# A helix and a strand against 6-carboxy-5,6,7,8-tetrahydropterin synthase

We start with a 75-residue minibinder that lays its first helix across the target and pairs its second strand with a target strand. That target is 6-carboxy-5,6,7,8-tetrahydropterin synthase, from candidate-phyla bacteria.

Here is the target: MARAPLGGPHALRRLPRRRRRRPGGARPGRGGDVVALTRIYHFSAAHRLAQPTLGPEDNARLYGPCARAHGHNYLLEVTVAGSVDPVTGTVADVDRLDALVRDEILAHVDHRTLEEVPFLAGQVTTGEALARACWARLARALPPGRLRRVAVVETANNRFEYGGTPA

And here is the starting binder: MSFQERMAIMIHELEGLVTALNASDDEKEKREIIDEIEALVAEMNVLFKEHGITLTLIEKDNGKYFLRFLLTKLN

This is the structural model for those sequences.
């Protein structure tokens, strides 16, 4: 298959997901192990880089092509961690997690202009700002300690990772 | 100019350089572009560390490059 795969950044150097330790086979009902699960979401949104106090010519000089409205196909990676549920054999209810990410993030940003999204208000809509805002919303919506990392991929040339670990 | 505004400008400039790097088939040209990116990254990281950002140029297994912005919580 020569096409780029859907979902998730591809071909990152030494992605650890291949190194996931196997505990010697599946054991339904076994609890106590802490594992991580990463879900990958796609959304499309438009934005532009502009200072509201500058005219169009000054913004074009400052931001170049980014001063014009343009769109990206973003990837949002959400990593949660926790104990395996002994009844389900899973670390997370994936359908519930996906619904929460949809409600907290995707419903607000997908097919939208990022400058109009309330939780991004007052910010220059960089990948850094988006990653921090996604972290803040999801961390509040999940039980404490569940959210391990968010990553936003804006283009094939950049990746914004926030792990949430206090310094 | 705010830090976020400065960062947006710098990201735009670096993105252009990484795009040019990934499009180049000339090893001498690639070296020159990498040197330019690394100099800019070093300059930016002096400023960015105060804001919980570490910027790194990463080479992927397929020989293409991308920018990684590792974000931390500010204390």
């Amino acid at each position: 298959m020569a096409r780029a795969p859907l979902g998730g950044p591809h071909a990152l150097r030494r992605l650890p997901r291949r190194r996931r330790r196997r505990p010697g086979g599946a054991r339904p009902g076994r609890g106590g192990d802490v594992v991580a699960l990463t879900r990958i979401y796609h959304f499309s949104a438009a934005h532009r880089l502009a200072q509201p106090t500058l005219g169009p010519e000054d913004n074009a000089r400052l931001y170049g092509p980014c001063a014009r409205a343009h769109g990206h196909n973003y990837l949002l990676e959400v990593t949660v961690a926790g104990s395996v549920d002994p009844v389900t054999g899973t670390v997370a209810d994936v359908d519930r997690l996906d619904a929460l990410v949809r409600d907290e993030i995707l419903a607000h940003v997908d097919h939208r202009t990022l400058e109009e999204v309330p939780f991004l208000a007052g910010q220059v809509t960089t990948g850094e700002a988006l990653a921090r805002a996604c972290w803040a919303r999801l961390a509040r919506a999940l039980p404490p300690g569940r959210l391990r990392r968010v990553a936003v991929v804006e283009t094939a040339n950049n990746r914004f990772e926030y792990g949430g670990t206090p310094a | 100019m705010s830090f976020q505004e400065r960062m947006a400008i710098m990201i735009h400039e670096l993105e252009g350089l990484v795009t040019a790097l990934n499009a180049s088939d000339d090893e001498k040209e690639k070296r020159e572009i990498i040197d330019e990116i690394e100099a800019l990254v070093a300059e930016m990281n002096v400023l960015f560390k105060e804001h919980g950002i570490t910027l790194t140029l990463i080479e992927k297994d397929n020989g293409k490059y991308f920018l990684r912005f590792l974000l931390t919580k500010l204390n």

Along the binder's helix, M7, A8 and I11 supply nonpolar contacts, while E15, T19 and N22 hydrogen-bond to target N157. On its strand, L67, F69 and L71 make backbone hydrogen bonds with target N157, R159 and E161.

Every structure and outcome you'll meet comes from computation, with no assay behind it. Each mutant is built on and compared with the best design so far, which I'll call the reference. Residues are the binder's unless I assign them to the target.

## The helix at the target's 155–157 loop

Take E15→D. It is a far better predicted binder and becomes the reference. Glutamate hydrogen-bonds to target T155, N157 and N158; aspartate keeps the first two and adds a backbone hydrogen bond with target N157. Farther away, K73 pairs with the backbone of target T165, and E5 leaves target Q51. Plausibly, the shorter acid lets the whole binder settle differently.

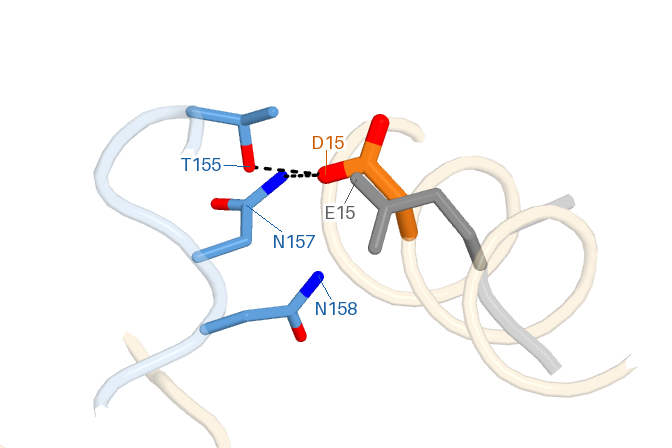
E15→D beside target T155, N157 and N158, with the old side chain gray, the new one orange and target residues blue. Dashes in these pictures mark polar contacts in a single prediction; the text goes by what most predictions agree on, which may be fewer bonds.

Now I9→M + D15→E, a far poorer predicted binder. In the reference, I9 rests against target Y63 and D15 holds the loop, but the mutant cannot be placed reliably. Given the previous comparison, I suspect the returning glutamate, though methionine may contribute.

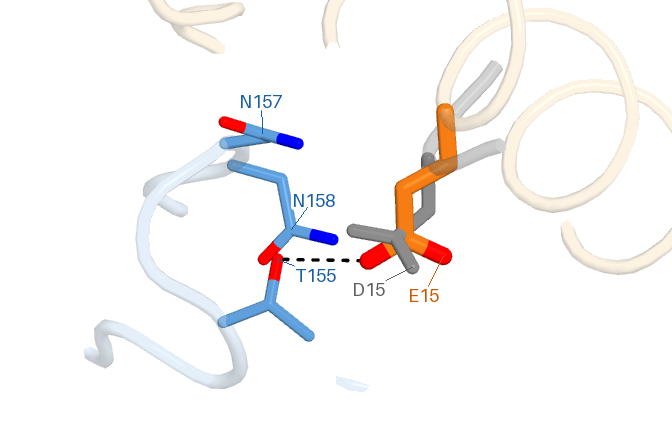
D15→E with target T155, N157 and N158.

## The pairing strand and its tail

With F69→H + K73→I, we get a much poorer predicted binder. Histidine keeps the strand pairing and the contact with target F160, but hydrogen-bonds to target N158 where phenylalanine packed. Position 73 loses its backbone bond to target T165, and the binder shifts. A polar ring may suit this packing site badly, although we can't separate the two mutations.

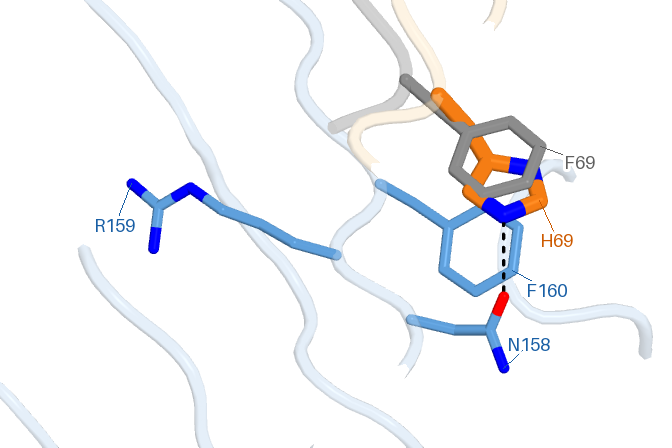
F69→H among target N158, R159 and F160.

F66→Y leaves predicted binding essentially unchanged, so F66 stays. Either ring lies against target N157 and R159, and the added hydroxyl appears to find no partner.

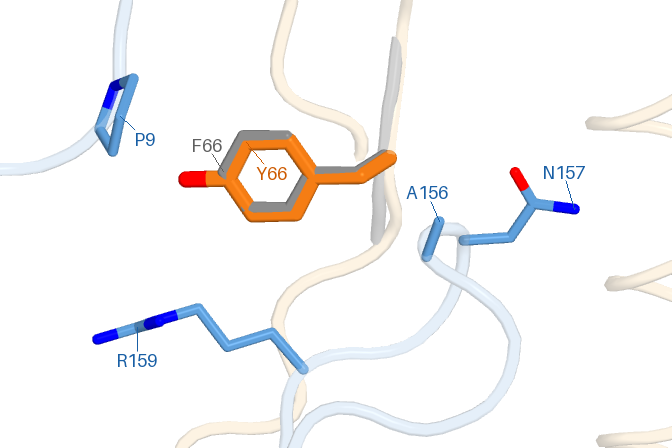
F66→Y near target A156, N157 and R159, with the old binder laid onto the new pose.

L67→I + T72→S makes a better predicted binder, and both mutations go forward. Position 67 still pairs with target N157 and R159. Position 72 keeps its backbone bond to target R132 and its contact with target A167, while letting go of target P166. These contacts don't explain the gain. Isoleucine's preference for strands might help, but that is conjecture.

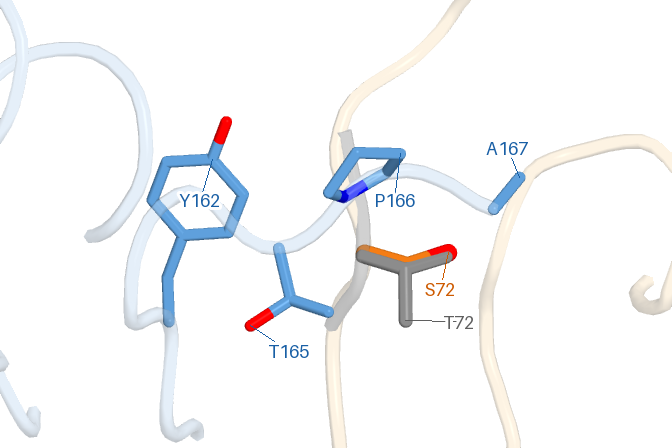
T72→S alongside target Y162, T165, P166 and A167.

What about L70→R? It is a far poorer predicted binder. Leucine only grazes target E161, so you might expect arginine to form a salt bridge there, yet no dependable arrangement of the complex emerges. So slight a contact can't account for that; perhaps leucine supports the binder's own fold.

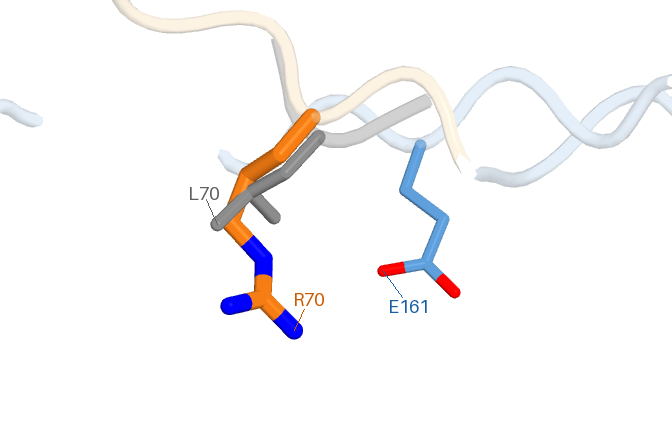
L70→R next to target E161.

## The helix face and the tail

E5→Y + D15→A comes out a much poorer predicted binder, with its position on the target uncertain. In the reference, E5 hydrogen-bonds to target Y63, and D15 to target T155 and N157. Alanine's side chain cannot make such bonds, and tyrosine replaces a charge with a bulky ring. Either could be responsible.

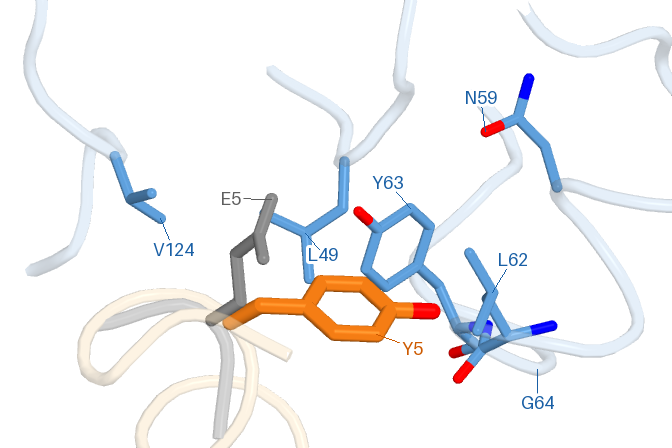
E5→Y near target L49, L62 and Y63, with the mutant laid onto the earlier design's pose.

Combine D15→Y + N62→V + I67→N + L74→D and the result is a far poorer predicted binder, again without a trustworthy placement. A large ring replaces the acid at the target loop, a polar residue enters the pairing strand, and the leucine against target R132 becomes charged. N62 has no consistent target contact to lose. We can't single out a cause.

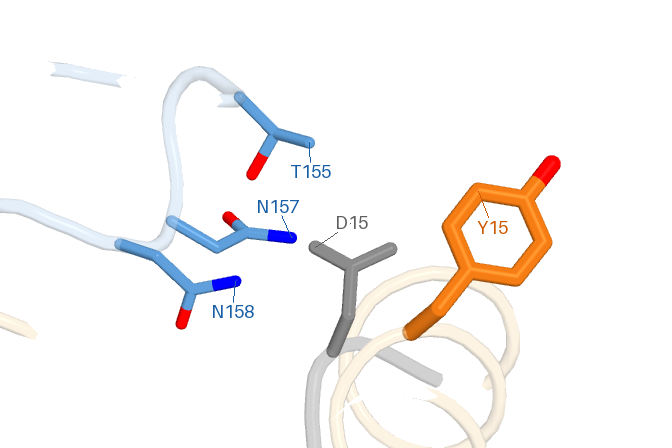
D15→Y by target T155, N157 and N158, with the mutant laid onto the earlier design's pose.

The single mutation M7→W gives a much poorer predicted binder. Methionine fits against target T126 and E128, whereas the tryptophan mutant finds no convincing seat. My inference is that a space suited to a slim, flexible chain can't take a rigid double ring.

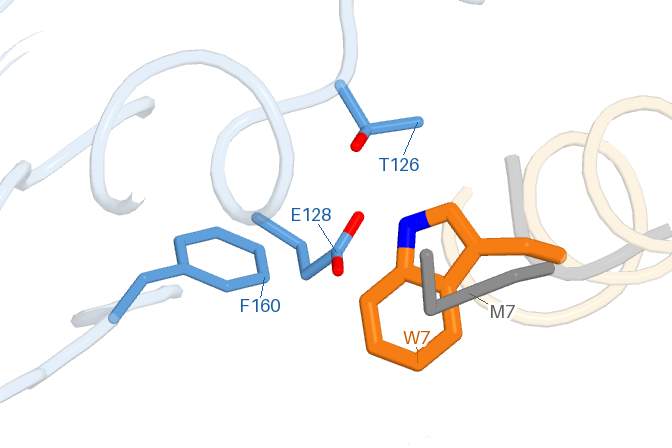
M7→W near target T126, E128 and F160, with the mutant laid onto the earlier design's pose.

## Around target E128 and E161

Consider F3→Y + R68→H + S72→T + K73→P. This is a better predicted binder, and it becomes the reference. Where F3 has no lasting contact, tyrosine hydrogen-bonds to target E128. H68 keeps arginine's packing against target E161 and adds a hydrogen bond to it. The restored T72 retains the backbone bond to target R132, while P73 stays against target Y162 but gives up the pairing with target T165.

The new bonds to the two acids are an attractive explanation, though neither is tested alone. We also see that a design can improve without the bond to target T165, which points suspicion toward histidine in the earlier F69→H + K73→I.

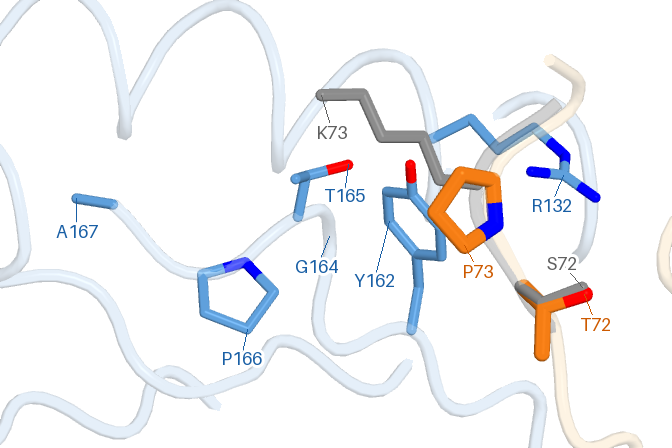
K73→P and S72→T with target R132, Y162 and G164 through A167.

## Packing along the helix and strand

H12→L is neither a better nor a poorer predicted binder, and we keep histidine. Both side chains lean on target P65 and C66, suggesting that simple packing is enough here.

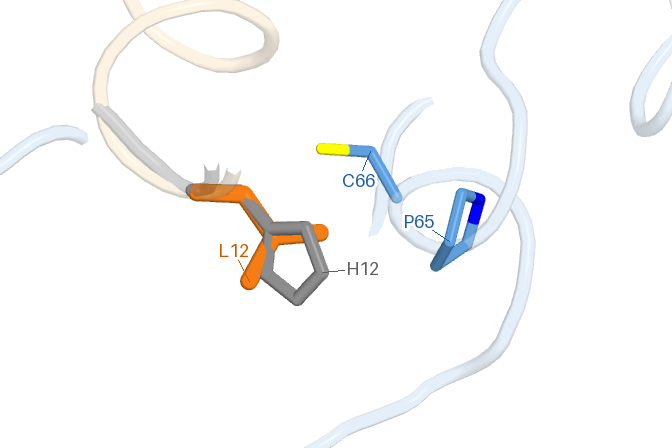
H12→L at target P65 and C66, with the old binder laid onto the new pose.

For F69→L + L74→E, predicted binding is about level with the reference, which stands. Leucine preserves the strand pairing and the contact with target F160, though not the one with target N158. Glutamate still lies against target R132, but brings its negative charge near target E128. Unless opposing effects cancel, position 69 can apparently do without a ring if it stays nonpolar.

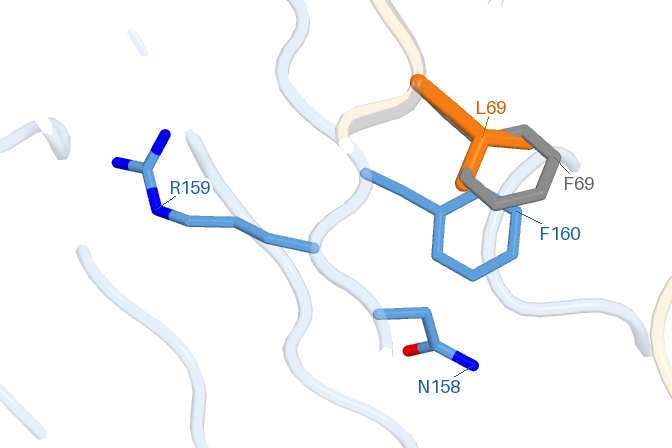
F69→L among target N158, R159 and F160.

Next, I9→R + I67→V + L70→A + L71→Q yields a far poorer predicted binder. R9 only brushes target L62 and Y63, losing isoleucine's packing on that tyrosine. Contacts at positions 67 and 70 are unchanged. L71 nestles among target E128, R132, E161 and Y162; glutamine packs against only the last, although it adds a backbone bond to target G163. The binder also shifts. Lost nonpolar packing is a likely cause, but I can't assign it to one position.

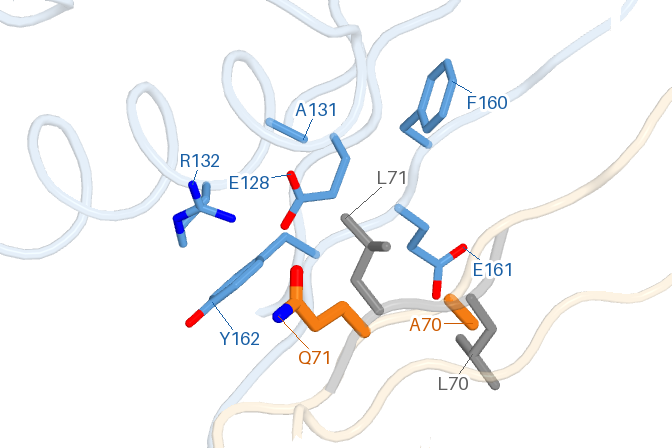
L71→Q and L70→A with target E128, R132, E161 and Y162.

I11→L makes a comparable predicted binder and isn't carried forward. Leucine keeps the contact with target F160 and loses target T126, while elsewhere Q4 gains a hydrogen bond to the backbone of target V124. These small changes may balance out.

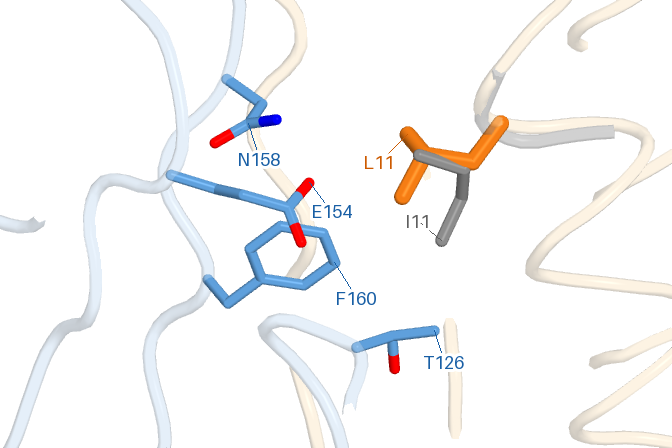
I11→L near target T126, E154, N158 and F160.

With V18→N, the design is a poorer predicted binder, so valine stays. Valine sits against target N157, whereas asparagine holds no stable contact. Nearby, D15 trades its hydrogen bond with target T155 for one with target N158, and approaches the like charge of target E154. Valine may therefore help keep the aspartate aligned with the loop.

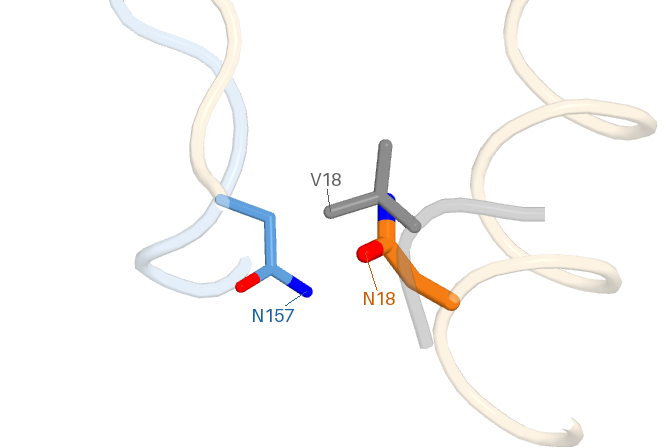
V18→N beside target N157.

## The interface as a whole

The best design of the series carries F3→Y + E15→D + L67→I + R68→H + K73→P. It is a far better predicted binder than the start, and its interface is modelled with confidence.

Here is its sequence: MSYQERMAIMIHELDGLVTALNASDDEKEKREIIDEIEALVAEMNVLFKEHGITLTLIEKDNGKYFIHFLLTPLN

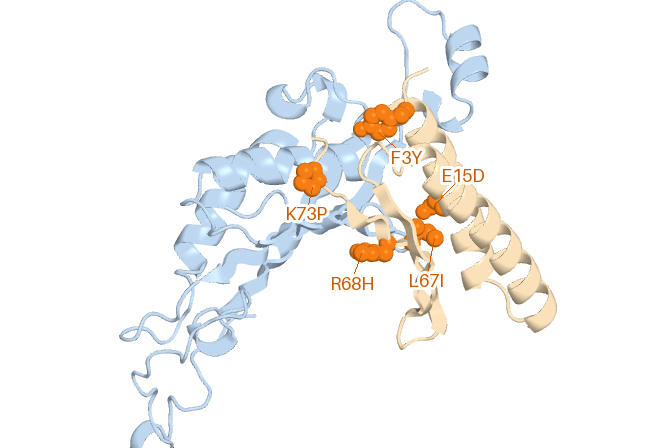
The final complex, with the target pale blue, the binder pale orange and side chains that differ from the start as orange spheres.

So what does this target want? Most clearly, the predictions favor a short acid, aspartate, at binder position 15, facing target T155 and N157, with nonpolar valine nearby at 18. They favor slender methionine at 7 and an aliphatic side chain at 11, against target F160.

Along the strand, they favor backbone pairing through positions 67, 69 and 71, with nonpolar side chains at all three. Hydrogen-bond donors at 3 and 68, facing target E128 and E161, look useful, though their support comes from one combined mutant. Positions 12 and 66 tolerate replacements that preserve their packing.

The predictions argue against glutamate at 15, tryptophan at 7, asparagine at 18 and arginine at 70. With less certainty, they also advise keeping polar side chains out of positions 67, 69 and 71.